# Designing a minibinder against a Pseudomonas HDOD domain-containing protein

Target sequence: MSLDDPKLSPLTFRAWSGYNNAGIAAVAIGSVLRHTRSLSLAKALLIMPIVMHSEMTKFLASERTRSREVASLLAIRPDFVANFDRRFHSSLAHSVNAIQLLHQLGYLNFDTVLTETTPFVVSKEFGKRAALIAKASSEIAHLLQTSEDDLYLNLRVEL

Starting binder: SRKEKLKKLKRQLKILIKIAKTLIELIEESAEEGDEENYKNFKKYLEKIIKEAEEKVEEIAKL

This is the structural model for those sequences.
């Protein structure tokens, strides 16, 4: 069965994301899903708080950044998570709306976990912030390989 | 070990509770604003979180 619904295009994304954090969250979640076959909801909800921090995003996008476990990264840069819990709380609506949008547009299914159905591809026409997020997405996916309980502990989400 | 598995399950349950609490706040805000679409979406996600939490409780009960 083919999808006849509009797909998120570079022009539509640029206009939409300039005023809508859910669009930014959709780029981030869709890009990370390209690098992991499936993703739990609890892990997916950590992506937007990560990309909200511009210095963290730039660090993770750097060609000189080594793949690291989350604990090792934060031993070097504890500033990245100083206000992570606040970012988590403020971003949760955007993340849920982004997952719903990606599902409605046919980019993922969400039964028990999020799984990629159609690759969400970010090109340079989406804008500089989207390109930076896409560049960081492989390393974000690597960080998310750590268990949920270690991730929430190390990212300092208050439980 | 059983002890380590219990510790992980307890933390996972706390994570689900954190998400649920935030979703409940969003549901309340959506109801106050009359935002029926967001209200239904946040309730759907809360239901998924509650189902996951029930599964963790069952796993704990079996240890």
């Amino acid at each position: 069965m083919s999808l006849d619904d509009p797909k998120l295009s570079p022009l539509t994304f640029r206009a939409w994301s300039g005023y809508n954090n859910a669009g930014i969250a959709a780029v981030a979640i869709g890009s990370v899903l390209r690098h992991t076959r499936s993703l739990s909801l609890a892990k997916a909800l950590l992506i937007m708080p990560i990309v909200m921090h511009s210095e963290m995003t730039k660090f993770l996008a750097s060609e000189r950044t080594r793949s690291r476990e989350v604990a090792s990264l934060l031993a070097i840069r504890p500033d990245f998570v100083a206000n992570f819990d606040r970012r988590f709380h403020s971003s949760l609506a955007h993340s849920v709306n982004a997952i719903q949008l990606l599902h409605q547009l046919g980019y993922l299914n969400f039964d028990t976990v999020l799984t990629e159905t159609t690759p969400f591809v970010v090109s340079k026409e989406f804008g500089k912030r989207a390109a930076l997020i896409a560049k960081a997405s492989s390393e974000i996916a690597h960080l998310l390989q750590t268990s949920e309980d270690d991730l929430y502990l190390n990212l300092r989400v208050e439980l | 070990s059983r002890k380590e598995k219990l510790k992980k399950l307890k933390r996972q349950l706390k994570i689900l509770i954190k998400i649920a609490k935030t979703l409940i706040e969003l549901i309340e805000e959506s109801a106050e604003e009359g935002d029926e679409e967001n209200y239904k979406n946040f309730k759907k996600y809360l239901e998924k979180i509650i189902k996951e939490a029930e599964e963790k409780v069952e796993e704990i009960a079996k240890l």

The structures and binding outcomes here are all computed predictions, with no experimental measurements behind them.

## The binding face of helix 1

Is predicted binding worse or better with Leu26Lys in the binder? Far worse, so the starting design remains the reference, the best design so far and the basis of the next mutant. Leucine rests against target Ala93; lysine touches Ala93 and Asn97, but the binder shifts and its Lys18 loses a salt bridge to target Asp85. In this sequence, the new charge may be hard to accommodate.

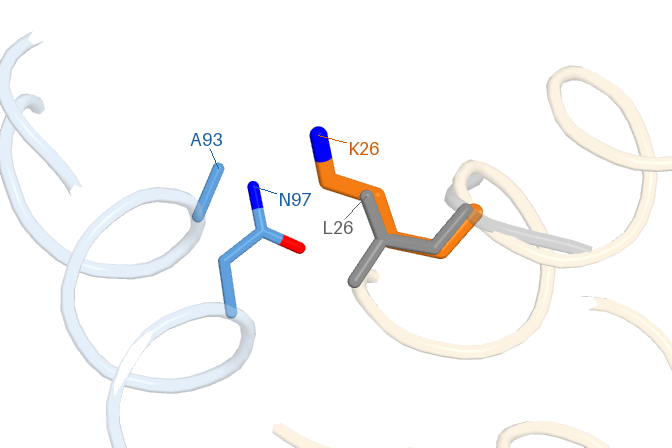
Leu26Lys beside target Ala93 and Asn97, with the old side chain gray, the new one orange and target residues blue. Only one of the repeated predictions is pictured each time, with dashes for its possible hydrogen bonds; the discussion ignores those that don't recur across predictions.

What is the predicted effect of Lys8Leu with Lys18Arg on binding? Strongly negative. Position 8 lets go of target Asp149. Lys18 pairs with target Asp85, hydrogen-bonds to the Glu158 backbone and lies against Phe88 and Val157 through Leu159, whereas arginine meets only Leu92 in a shifted pose. Either substitution could be responsible.

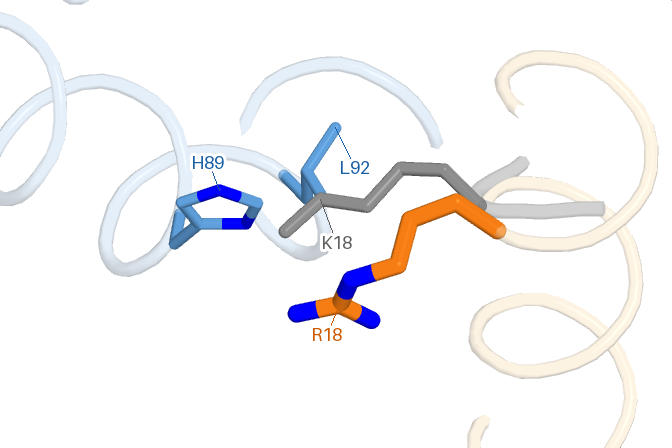
Lys18Arg with target His89 and Leu92.

Which way does computed affinity move with Lys18Tyr and Ile19Trp? Sharply downward. The mutant cannot be placed reliably, so its contacts are unknown. Tyrosine lacks the charge for lysine's salt bridge, and tryptophan may be too bulky for isoleucine's place against target Ala42 and Leu45.

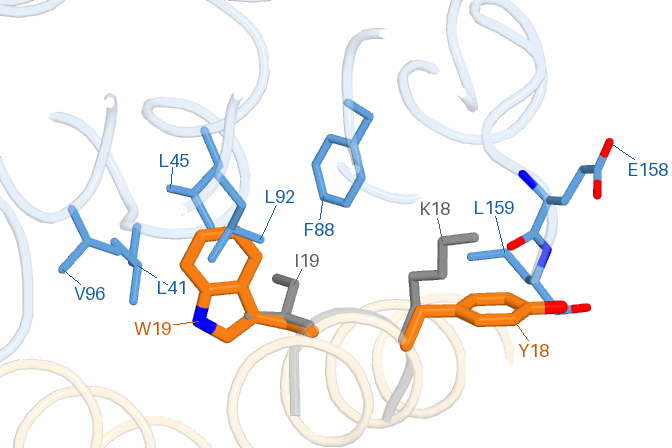
Lys18Tyr and Ile19Trp laid onto the reference pose, near target Leu45, Phe88 and Leu159.

Does Arg11Ala with Ile15Leu count as a stronger, weaker or unchanged predicted binder? Weaker. Position 11 gives up target Asp149 and only grazes Leu159. Position 15 keeps target Leu159 but trades Glu148 and Tyr152 for Ala42 and Leu45 as the binder moves. The missing charge or the altered branching could each matter.

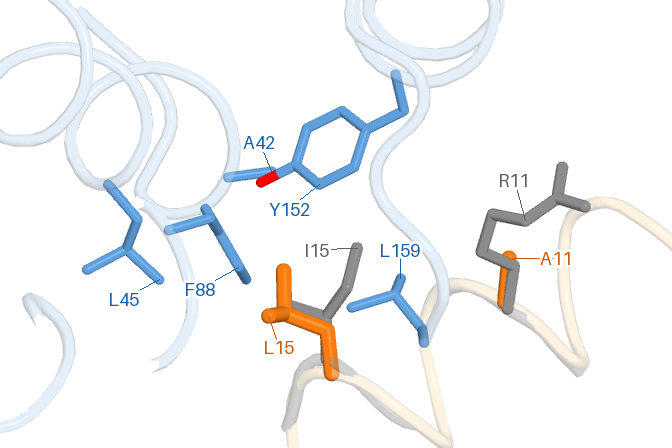
Arg11Ala and Ile15Leu with target Ala42, Leu45, Tyr152 and Leu159.

## The hydrophobic middle, across both helices

Would one expect the Tyr45Asn mutant to bind less well than the reference? Yes, much weaker binding is expected. On helix 2, Tyr45 sits among target Leu41, Val96, Ile99 and Phe110. Asparagine keeps only Phe110 of these and hydrogen-bonds to target Gln100 in an altered pose. A small polar group probably leaves this hydrophobic patch poorly covered.

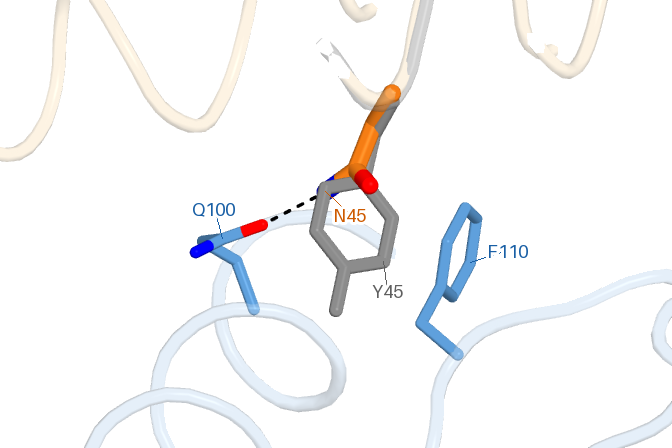
Tyr45Asn with target Gln100 and Phe110.

Is the target predicted to be held less tightly after Ile15Met and Phe42Leu? Yes, far less tightly. As the binder repositions, methionine keeps target Tyr152 and Leu159 and exchanges Glu148 for Leu45 and Phe88. Position 42 leaves target Ala93 and Val96 for Gln100. Losing that aromatic packing is a plausible cost, though it is not tested alone.

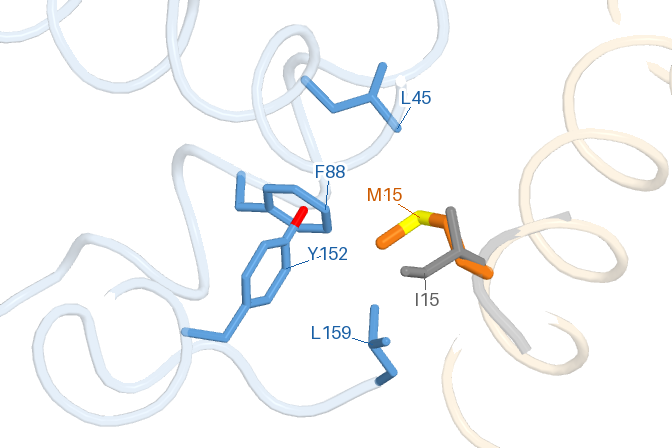
Ile15Met with target Leu45, Phe88, Tyr152 and Leu159.

Is modelled binding worse or better with Ile15Thr and Lys18Arg? Far worse, and no dependable binding arrangement emerges. Threonine offers less hydrophobic surface to target Tyr152 and Leu159, and arginine's broader tip may not suit lysine's site, but both explanations are conjecture.

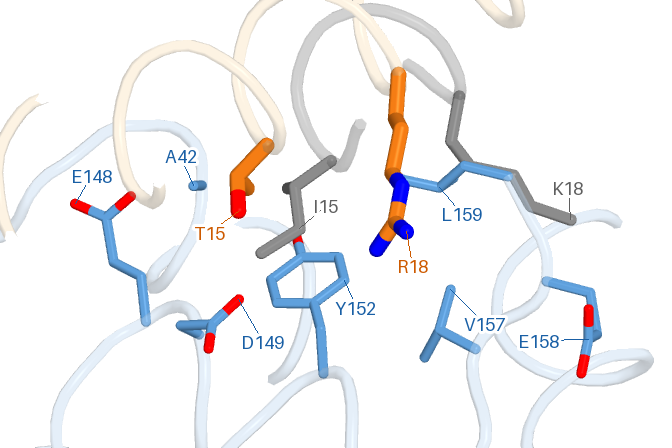
Ile15Thr and Lys18Arg with target Tyr152, Val157, Glu158 and Leu159.

What, is the computed effect of Thr22Val on binding? Positive. This mutant becomes the reference. Both side chains, on helix 1, touch target His89 and Leu92, so the contacts alone do not explain the gain. Valine has threonine's shape with a methyl in place of the hydroxyl, which probably makes it cheaper to bury.

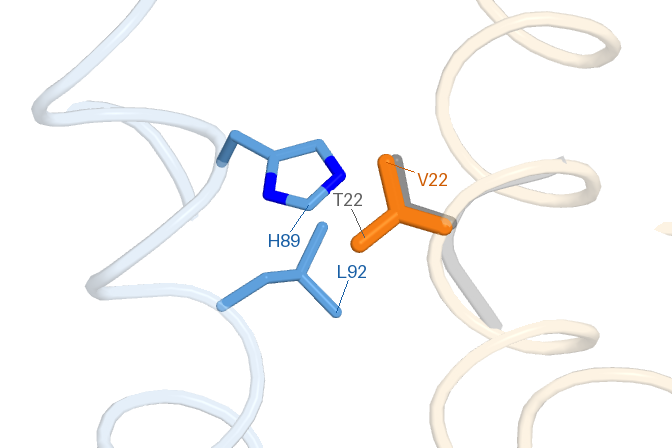
Thr22Val with target His89 and Leu92.

## The rim near target Asp149

In which direction does predicted affinity move with Gln12Ile? Steeply downward. Glutamine only brushes target Asp149, and isoleucine has no lasting partner. Yet the binder shifts, and its Lys18 loses target Asp85 and Phe88. The local contacts do not account for so large an effect.

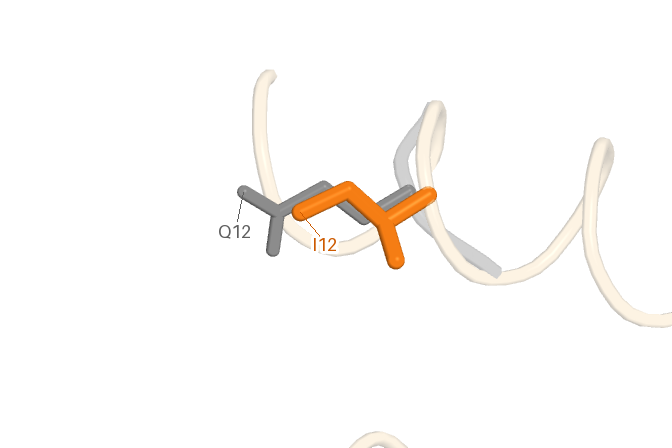
Gln12Ile, with no target residue close enough to draw.

Where does Gln12Tyr belong in the predictions: stronger binder, weaker binder or no change? A much weaker predicted binder. Tyrosine skims target Leu41 and Thr112 instead of Asp149, and the pose again moves. Since both replacements are more hydrophobic, this peripheral position may prefer a flexible polar residue.

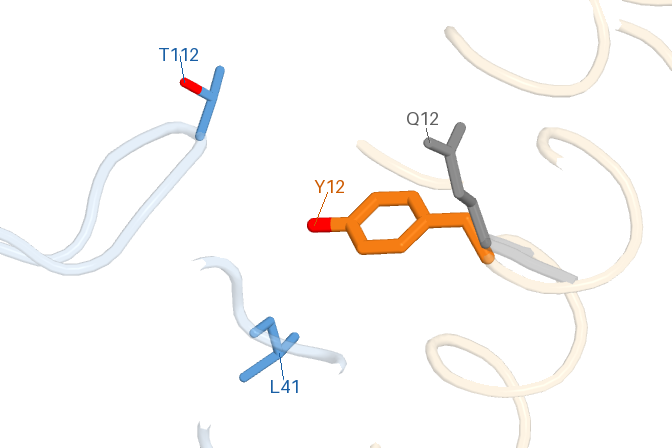
Gln12Tyr with target Leu41 and Thr112.

Is the Arg11Tyr mutant expected to bind less well than the reference? Yes, far weaker binding is predicted. Arginine lies against target Asp149, while the mutant has no trustworthy pose. A neutral ring presumably suits this acidic rim less well than a positive charge does.

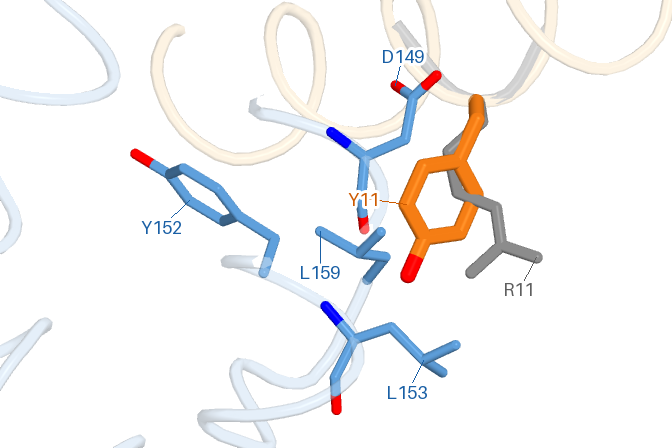
Arg11Tyr laid onto the reference pose, near target Asp149, Tyr152 and Leu159.

## Helix 2 and the patch around target Phe110

Is the target expected to be bound less tightly after Tyr45Phe? No, more tightly, and this substitution joins Thr22Val in the reference. The ring keeps target Leu41, Val96, Ile99 and Phe110 and adds Leu45, suggesting that the patch prefers it without the hydroxyl. Elsewhere, binder Arg11 gains a salt bridge to target Asp149, while binder Asn38 and Lys48 hydrogen-bond to target Asn97 and the Phe110 backbone, respectively.

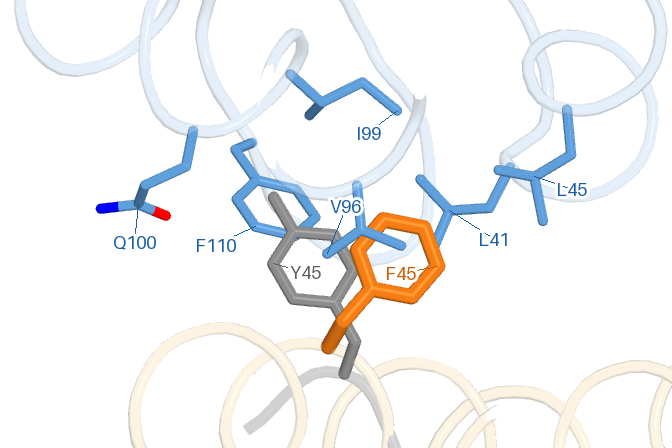
Tyr45Phe among target Leu41, Leu45, Val96, Ile99 and Phe110.

Does Glu52Trp make predicted binding worse or better? Far worse. Glutamate sits near the like charge of target Glu148; tryptophan reaches target Leu41, Phe110, Asp111 and Thr112 and hydrogen-bonds to the Asp111 backbone. However, the binder moves, and its Lys18 loses its salt bridge and backbone hydrogen bond. The local gains seem to come at the expense of the overall fit.

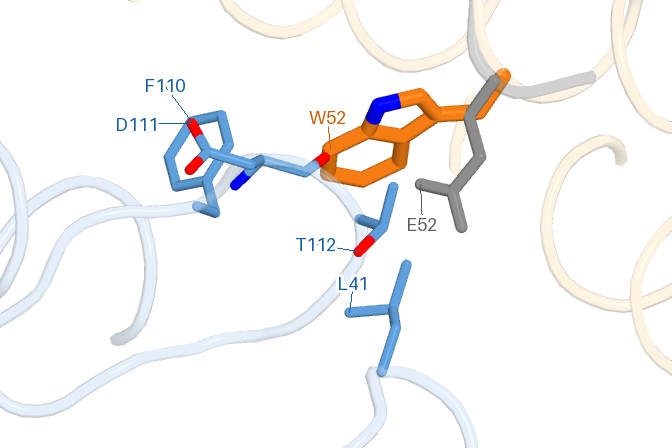
Glu52Trp with target Leu41, Phe110, Asp111 and Thr112.

What effect does Phe45Leu have on modelled binding? A strongly negative one. Leucine retains target Leu41, Val96 and Phe110 but misses Leu45 and Ile99, and binder Asn38 and Asn41 lose hydrogen bonds to target Asn97. Hydrophobicity is apparently insufficient without the ring's reach.

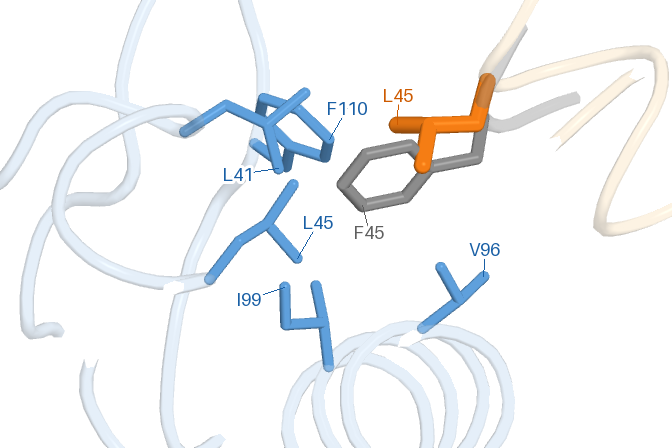
Phe45Leu among target Leu41, Leu45, Val96, Ile99 and Phe110.

Which way does expected affinity go with Lys18Ala and Phe45Glu? Far downward. In a displaced pose, alanine forfeits lysine's network and scarcely reaches target Leu92, while glutamate only grazes target Gln100 and Phe110. A charge probably fits the hydrophobic patch badly, though its share of the loss is unknown.

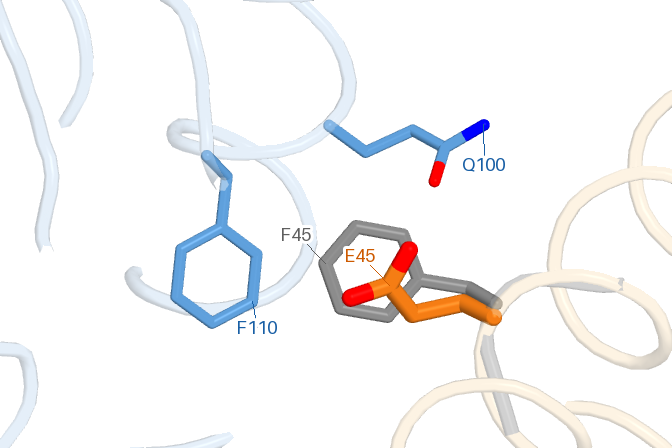
Phe45Glu with target Gln100 and Phe110.

## Both helices along target Leu92 and Val96

Is the mutant with Leu26Lys and Glu28Lys predicted to be a stronger, weaker or unchanged binder? Stronger, and both substitutions enter the reference. Position 26 keeps target Leu92 and releases Ala93; position 28 has no stable target contact before or after. Binder Ile19 gains target Leu159, binder Phe42 gains target Leu92, and binder Lys44 hydrogen-bonds to target Gln100, although binder Lys18 loses its salt bridge.

Leu26Lys alone fares far worse in the starting design. The difference could come from Glu28Lys, from the Val22 and Phe45 now present, or from their combination.

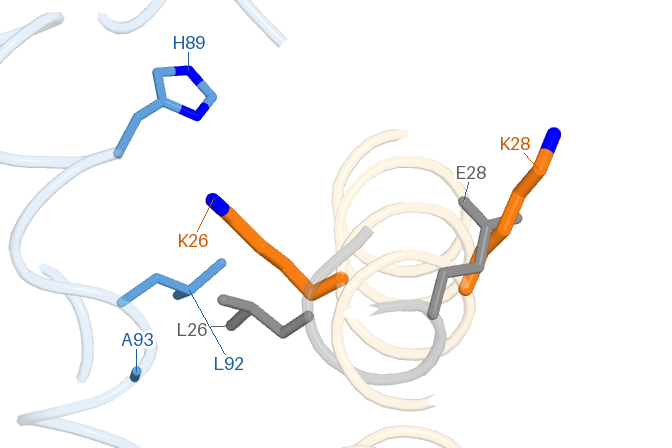
Leu26Lys and Glu28Lys with target His89, Leu92 and Ala93.

Should one expect Ile15Asn with Phe45Trp to bind less well than the reference? Yes, much weaker binding is expected, and the mutant's placement is uncertain. In the reference, Ile15 touches target Asp149 and Tyr152 while Phe45 fills the hydrophobic patch. Asparagine may be too polar, tryptophan too large, or both.

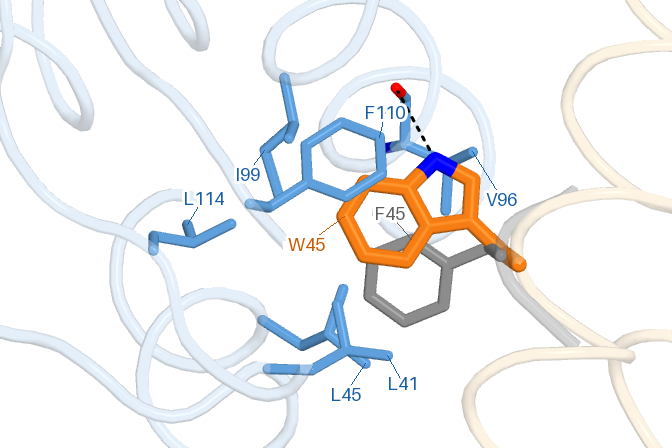
Phe45Trp with target Leu41, Leu45, Val96, Ile99 and Phe110.

## The whole interface

The best design carries Thr22Val, Leu26Lys, Glu28Lys and Tyr45Phe. It is predicted to bind far better than the starting design, with a confidently modelled interface.

Final binder: SRKEKLKKLKRQLKILIKIAKVLIEKIKESAEEGDEENYKNFKKFLEKIIKEAEEKVEEIAKL

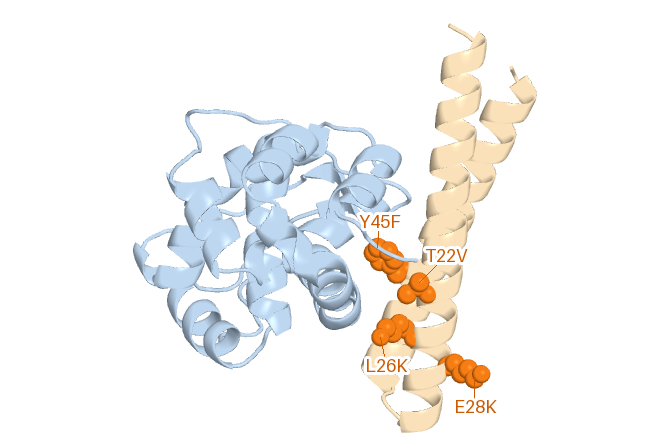
The final complex, with the target pale blue, the binder pale orange and the substituted side chains as orange spheres.

The predictions favor a closely fitted hydrophobic center. At binder position 45, phenylalanine best suits the patch of target Leu41, Leu45, Val96, Ile99 and Phe110, and at position 22 valine is preferred to threonine. Binder Ile15, Ile19 and Phe42 supply further nonpolar packing and seem worth keeping, although each is changed only alongside another substitution.

Around that center, the favored model has polar partners: binder Arg11 for target Asp149, binder Lys48 and Lys51 for target Asp111, and binder Asn38, Asn41 and Lys44 for target Asn97 and Gln100. Every mutant that replaces binder Lys18, always with a second substitution, fares far worse, yet its salt bridge is absent from the best design. Binder Lys26 is supported only together with Lys28, Val22 and Phe45.

The predictions argue against smaller or strongly polar side chains at binder position 45, tyrosine at 11, isoleucine or tyrosine at 12, and tryptophan at 52. Above all, they favor preserving the pose: every mutant that shifts it is predicted to bind worse, whatever contacts it gains.